A protein surface rich in arginine poses an awkward chemical problem. Its positive charges are comfortable in water, and a binder that covers them must compensate for the water it displaces while also fitting the greasy and polar groups in between. The target here, the DNA-binding domain of a 6-O-methylguanine DNA methyltransferase from Neisseriaceae, presented such a surface, built from helices and loops.

The target sequence: MHPKNHHLAYEILSAVSEIPFGKVATYGQIARLIGRDKNARLVGSVLRHAADYGNYPCHRVVNAAGRLVPGWAAQADLLRDEGVELKDETHICLKRYQWDC

The starting binder, a 120-residue nanobody: QVQLVESGGGMVQPGGSLRLSCAASGFTVSNYEMSWVRRAPGKGPEWVSDISDGSGLIWYADSVKGRFTISRDNAKNTLYLQMNSLKPEDTALYYCARDNDYGPGDYDHWGQGTQVTVSS

Predicted starting complex, target first:
């Protein structure tokens, strides 16, 4: 872990930690919350490496369509454990579950 | 139209160094997370390093930390991997890849790869 020069990563992960239990946020929503509206790609990059920074509720972040992370089988179970119903095998309903912030 | 072309591979003795280049066309490298991924003989792909879009964040696999350095030159639209203190286990075909920004581990474009062989 390289905490120097990683202030932005911790800022992103702090925002992710604020997502309430049973709610989700989109990558773009997190980017906007930290004042970097055009950096949704960076949010995805940081979440890929979140274990380098600590334990964060990355399962609560989905794309703009409500799609879960491809290849992360446990994400769906983590969301179900929080009471989030899946719309299909790979998506949740953003209208119901998106964090209203 | 997106193209990634790796170069700079070769044969080197243990402890040696190589610098790999990845020339990009059809897009601006600083707008994307870019990665180096390697494939050793008979093995699946192994992630090596990522560099973020424009923000200067860099990550390395534990197996290469302290030995490899990723960088990019925005004027040349080129990604680099400086490899020092090379070991036989670094022998692999090295690819640069562009990340598809819909979540971890989803690359949408790859180069052809450049071979690195580390042997006595």

All structures and binding outcomes below came from computation, and none was measured. At each step, a script made substitutions in the best design so far, the incumbent. Residues are numbered sequentially along each chain, not by an antibody scheme, and CDR1 to CDR3 are the nanobody's binding loops.

## Step 1: D50Y and D101E

With D50Y in CDR2 and D101E in CDR3, predicted binding suffered. The first traded an acid for an aromatic ring, and the second lengthened an acid. Neither the starting design nor the variant could be placed reliably on the target, so no contacts explained the result. The starting design remained the incumbent.

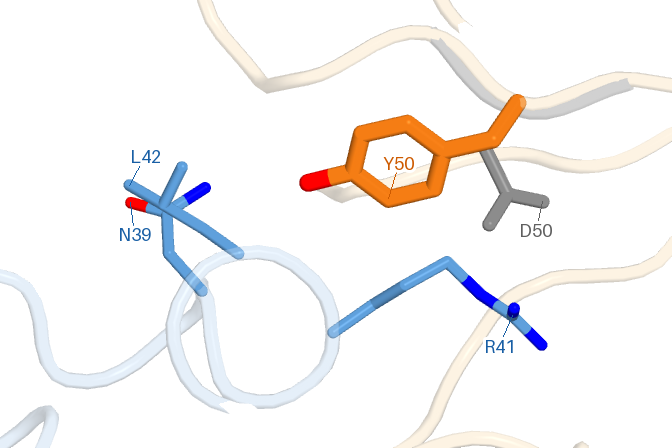
D50Y near target Asn39, Arg41 and Leu42, with the old binder laid onto the new pose, the old side chain in gray, the new in orange and target residues in blue. Dashes in these pictures mark polar contacts in a single prediction; a bond that most other predictions lack is treated as absent in the text.

## Step 2: N31D and E33L

The variant with N31D and E33L, both in CDR1, seemed in the model to bind far more strongly than the incumbent. A credible pose emerged, with a backbone hydrogen bond linking binder Asp31 to target Arg41, and binder Leu33 resting against target Ser45. An acid near the arginine may have helped, as may sparing a glutamate from burial, but neither substitution was tested alone. Both were carried forward.

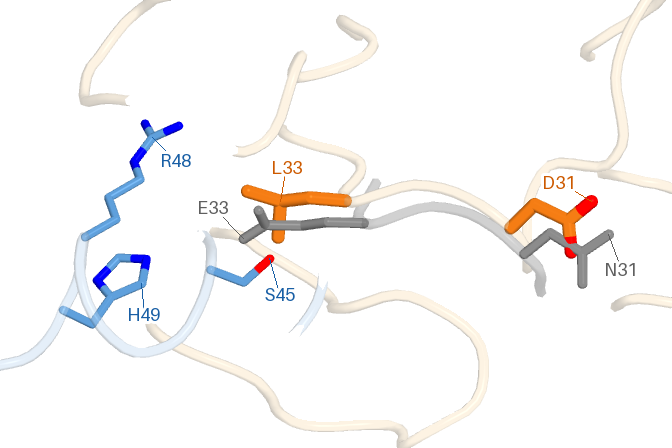
N31D and E33L, shown with target Ser45, Arg48 and His49.

## Step 3: D53Y

Taken on its own, D53Y in CDR2 appeared to disfavor modelled binding. The aspartate had only grazed target Asn39, Arg41 and Leu42. Tyrosine lay against Asn39 and hydrogen-bonded to it, but binder Ser55 lost its contact with target Leu42, suggesting that the ring pushed the loop away from that hydrophobic side chain. Asp53 stayed.

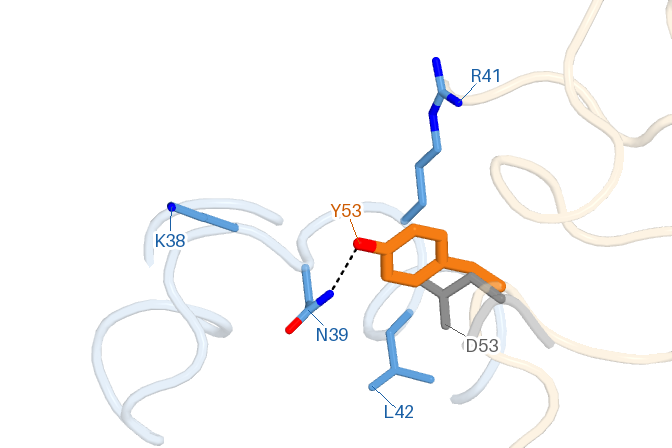
D53Y beside target Lys38, Asn39, Arg41 and Leu42.

## Step 4: Y102E

Y102E in CDR3 made little difference to predicted binding. The tyrosine had leaned on target Tyr27. Glutamate kept that contact, reached target Ala40 and Asn63, and hydrogen-bonded to the backbone of Gly28, while binder Pro104 settled against target Tyr27 and Gly44. The added contacts brought no clear advantage, and the substitution was not kept.

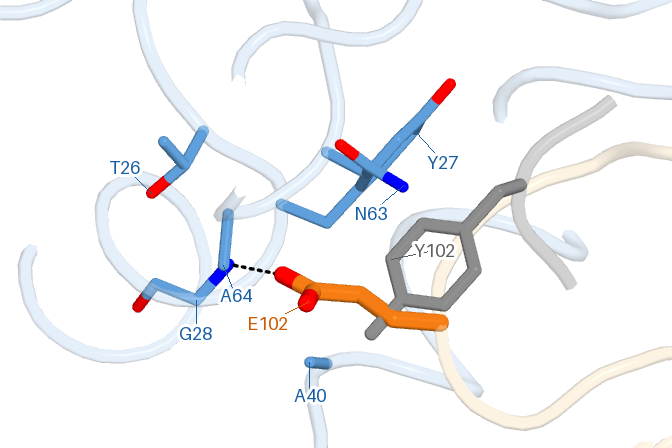
Y102E with target Tyr27, Gly28, Ala40 and Asn63, the old binder laid onto the new pose.

## Step 5: Y102D and G103F

The computed effect of Y102D with G103F was roughly neutral. Aspartate gave up the tyrosine's contact with target Tyr27 and merely brushed Asn63. Next door in CDR3, where glycine had hardly met target Arg48 and Val69, phenylalanine spread across Asn63, Arg67, Val69 and Pro70. Binder Asp101 gained a salt bridge to target Arg41, but binder Asp99 lost its bridge to Arg48. Gains and losses may have cancelled, and the incumbent stood.

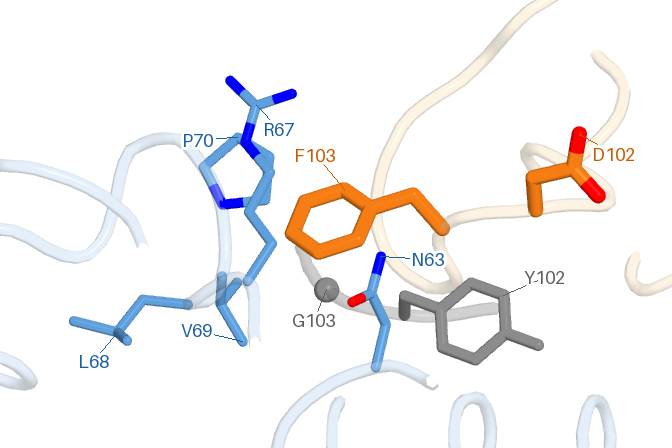
Y102D and G103F with target Asn63, Arg67, Val69 and Pro70, the old binder laid onto the new pose.

## Step 6: S55P

With S55P in CDR2, predicted binding improved. Serine had touched target Leu42, whereas proline met both Leu42 and Leu8. Binder Asp53 now pressed against target Arg41 and hydrogen-bonded to the Leu42 backbone, and binder Pro104 reached target Val69. Proline's nonpolar ring suits a leucine patch, and its restricted backbone may also have steadied the loop. S55P was carried forward.

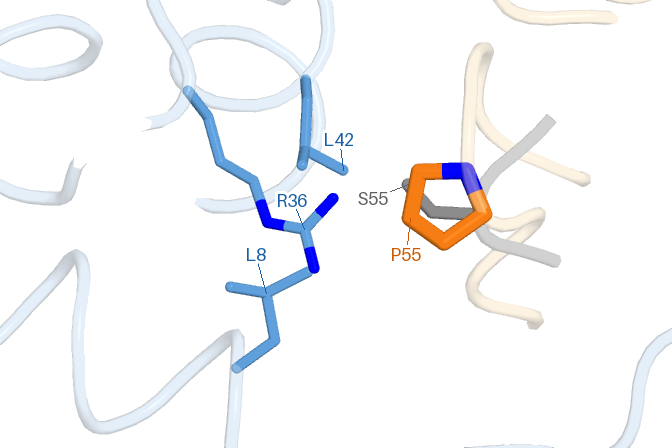
S55P beside target Leu8, Arg36 and Leu42.

## Step 7: Y102E alongside Pro55

This time the Y102E variant was predicted to bind more strongly than the incumbent. Tyrosine had been lying against target Tyr27, Ala40 and Arg41. Glutamate retained Tyr27 and Ala40, and binder Pro104 again gained contact with target Tyr27 and Gly44.

No salt bridge appeared for the glutamate, so any benefit may have come from a better-seated CDR3 or a general attraction to the basic surface. Only S55P distinguished this background from that of step 4, a reminder that a substitution's value can depend on another loop. Y102E was kept.

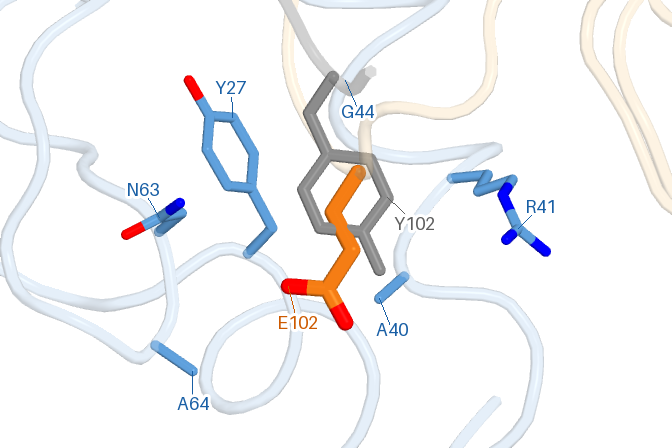
Y102E among target Tyr27, Ala40, Arg41 and Gly44.

## Step 8: D53S

By itself, D53S appeared about neutral for modelled binding. Serine gave up the aspartate's packing against target Arg41 and Leu42 but preserved the hydrogen bond to the Leu42 backbone. A small polar group was apparently enough here, even without a charge. The incumbent retained Asp53.

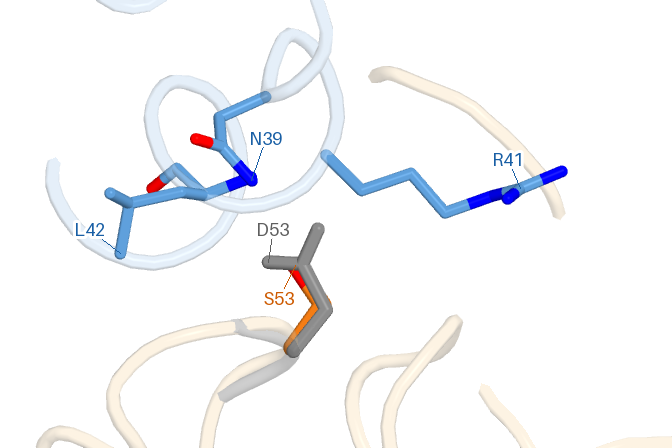
D53S with target Asn39, Arg41 and Leu42.

## Step 9: G103H

G103H made predicted binding weaker. Glycine had skimmed target Tyr27 and Gly44. Histidine hydrogen-bonded to target Tyr27 and to the backbones of Arg67 and Leu68, and also lay against Asn63, Val69 and Pro70. However, binder Pro104 lost target Val69, and binder Leu33 shifted from target Arg48 to Ser45. Accommodating the ring may have cost more than its contacts returned, and Gly103 stayed.

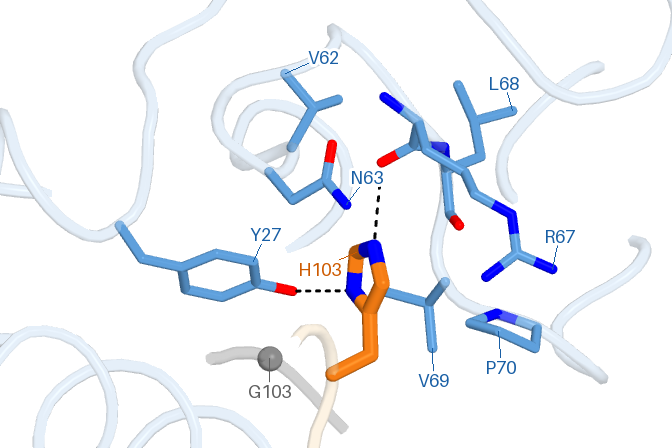
G103H with target Tyr27, Asn63 and the stretch from Arg67 to Pro70.

## Step 10: W59L

The effect of W59L on predicted binding was strongly negative. This CDR2 tryptophan had covered Ser45, Val46 and His49 on a helical face of the target and hydrogen-bonded to target Tyr53. With leucine, no reliable pose remained. Leucine is hydrophobic but lacks both the broad ring and its hydrogen-bond donor, so greasiness alone seemed insufficient. The substitution was dropped.

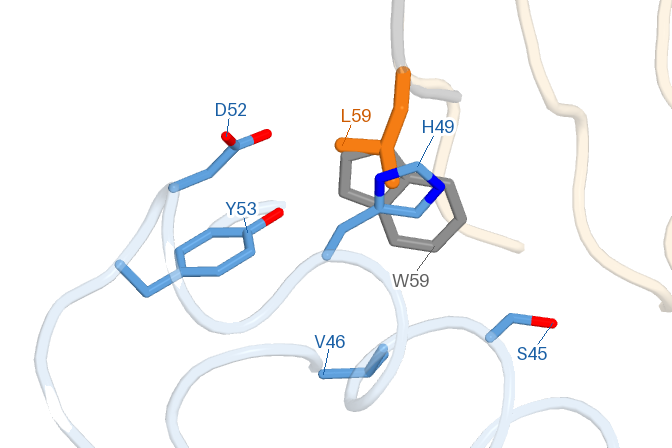
W59L with target Ser45, Val46, His49 and Tyr53, the variant laid onto the earlier design's pose.

## Step 11: W59N and P104M

Under W59N and P104M together, computed binding suffered badly. Besides the tryptophan, this removed the CDR3 proline that had nestled among target Tyr27, Gly44, Arg48 and Val69. The variant could not be positioned with confidence. Step 10 made the loss of tryptophan a plausible cause, but the methionine's share was unknown. Neither substitution was kept.

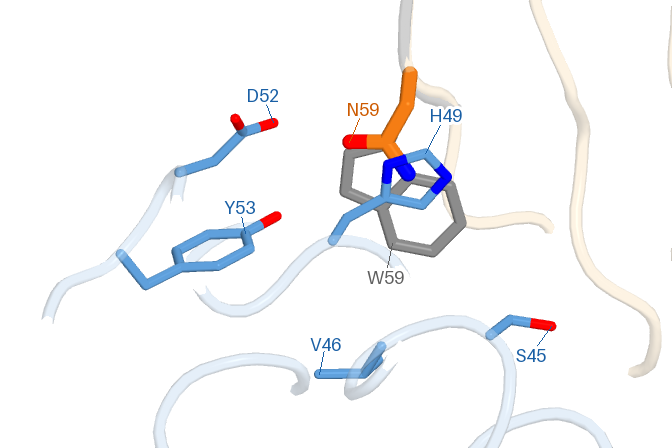
W59N with target Ser45, Val46, His49 and Tyr53, the variant overlaid on the earlier design's pose.

## Step 12: Y32F

The Y32F variant seemed, in the model, to bind about as strongly as the incumbent. Either ring at this CDR1 position lay against target Arg41, suggesting that the hydroxyl contributed little. Tyr32 stayed in the binder.

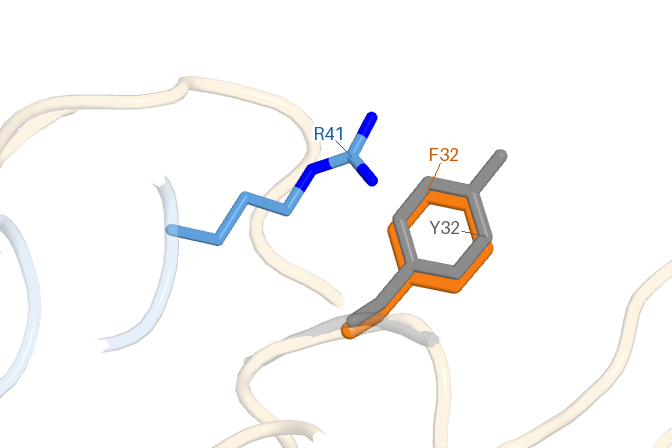
Y32F beside target Arg41.

## Step 13: D53W

Taken alone, D53W appeared to disfavor predicted binding heavily. Aspartate had fitted against target Arg41 and Leu42 and bonded to the latter's backbone, while the tryptophan variant had no dependable pose. With serine tolerated and tyrosine unfavorable, the simplest reading was that the position had little room for bulk. The incumbent was unchanged.

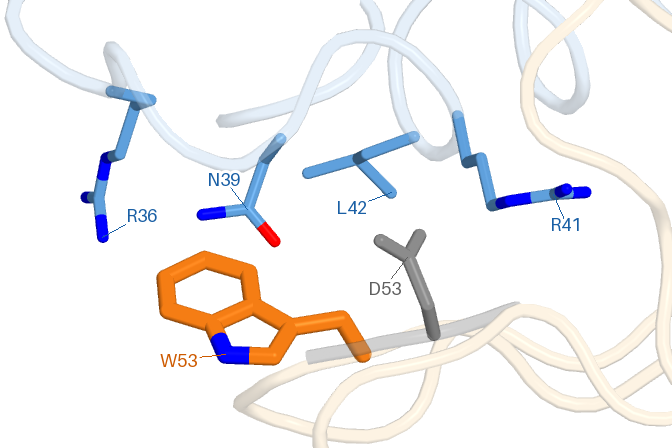
D53W with target Arg36, Asn39, Arg41 and Leu42.

## Step 14: Y32Q and N100W

Y32Q and N100W together made modelled binding weaker. Both positions faced target Arg41. Glutamine replaced the tyrosine's packing with a hydrogen bond, and tryptophan had a backbone hydrogen bond in place of the asparagine's bond. Meanwhile, binder Asp31 lost its backbone bond to Arg41, and binder Leu33 lost target Arg48. The pair probably unsettled CDR1, though neither could be blamed alone. Both were discarded.

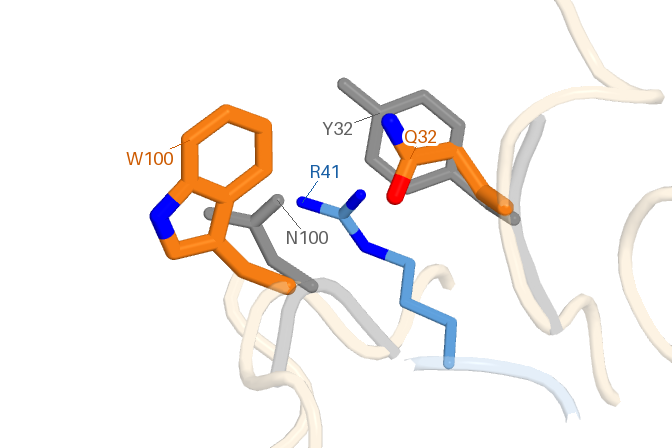
Y32Q and N100W around target Arg41.

## Step 15: G105Q

The predicted effect of G105Q in CDR3 was negative. Glycine had made only glancing contact with target Arg48 and Pro70, while glutamine hydrogen-bonded to target Arg67 and rested on Pro70. These contacts did not explain the decline, although the loop may have relied on glycine's backbone freedom. Gly105 stayed.

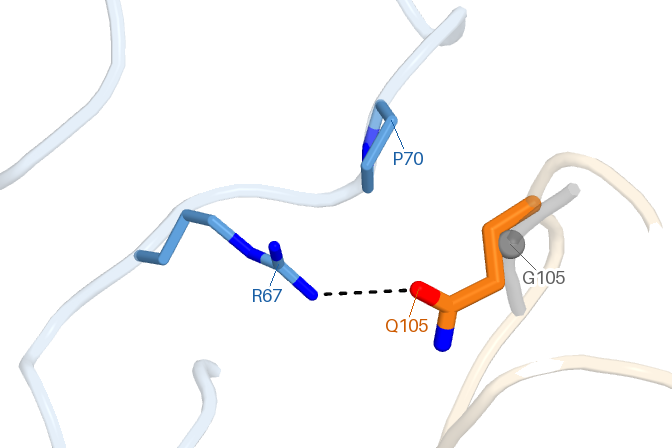
G105Q beside target Arg67 and Pro70.

## Step 16: W59H

As for W59H, predicted binding suffered greatly. Histidine preserved the contact with target His49 and the hydrogen bond to target Tyr53, even packing against the latter, but no longer covered Ser45 and Val46. Binder Asp50, Ser52 and Asp53 gained contacts with target His49, Leu42 and Asn39, respectively, while binder Leu33 lost Arg48. A smaller ring apparently could not replace tryptophan even with the hydrogen bond intact. The incumbent stood.

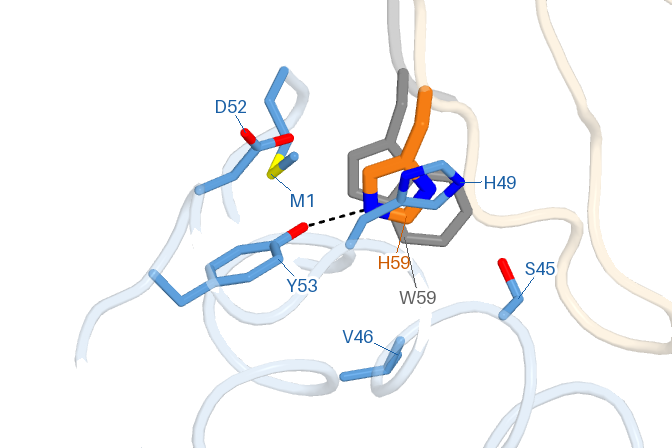
W59H with target Ser45, Val46, His49 and Tyr53.

## Step 17: W59M

The W59M variant was predicted to bind far less strongly than the incumbent. Where tryptophan had spanned the target's helical face, methionine yielded no trustworthy pose. Its flexible chain presumably could not reproduce a wide, rigid surface, and Trp59 was retained.

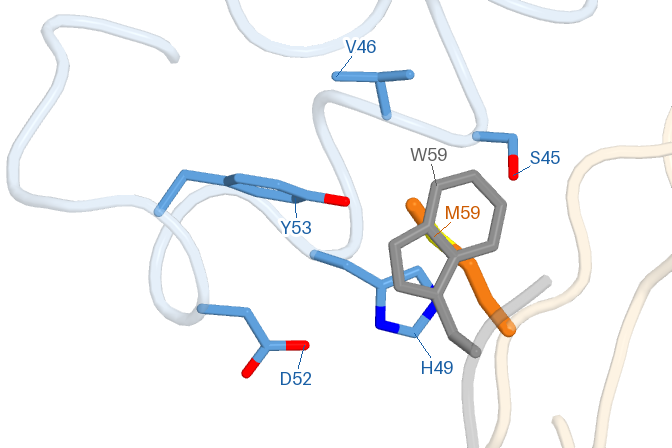
W59M with target Ser45, Val46, His49 and Tyr53, the variant laid onto the earlier design's pose.

## The resulting design

The best design overall came from step 7 and carried N31D, E33L, S55P and Y102E. It was predicted to bind far better than the start, with a confidently modelled interface.

Its sequence: QVQLVESGGGMVQPGGSLRLSCAASGFTVSDYLMSWVRRAPGKGPEWVSDISDGPGLIWYADSVKGRFTISRDNAKNTLYLQMNSLKPEDTALYYCARDNDEGPGDYDHWGQGTQVTVSS

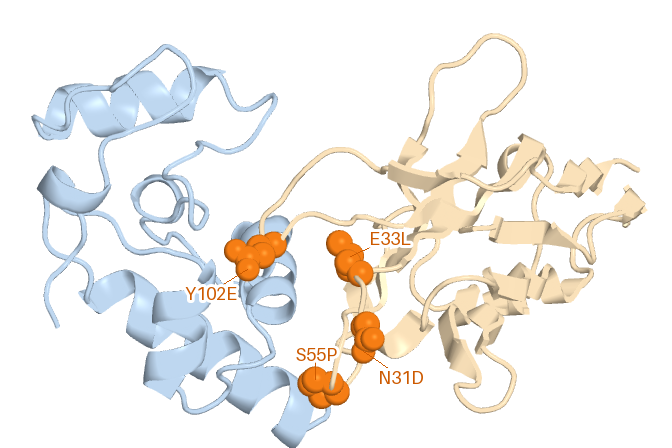
The whole final complex, with the target in pale blue, the binder in pale orange and side chains that differ from the start as orange spheres.

## What this target wants

Most clearly, the predictions favored tryptophan at binder position 59, lying across target Ser45, Val46 and His49 and bonding to Tyr53. They also favored nonpolar cover for target Leu8 and Leu42, supplied by binder Pro55 and Leu57, with a small hydrogen-bonding residue at position 53.

In the final model, acids and polar groups met the target's arginines. Binder Asp50 and Asp99 formed salt bridges with Arg48, flanked by Leu33 and Tyr107, and binder Asp101 paired with Arg67. Binder Asp31, Asn100 and an aromatic ring at 32 surrounded Arg41. Most of these roles were not tested individually. In CDR3, glutamate was favored at 102 once Pro55 was present, with Pro104 seated against the target.

The predictions argued against smaller replacements for binder Trp59, large aromatics at 53, histidine at 103 and glutamine at 105. Extra local contacts were a poor guide to predicted binding, especially when they came at the expense of contacts elsewhere.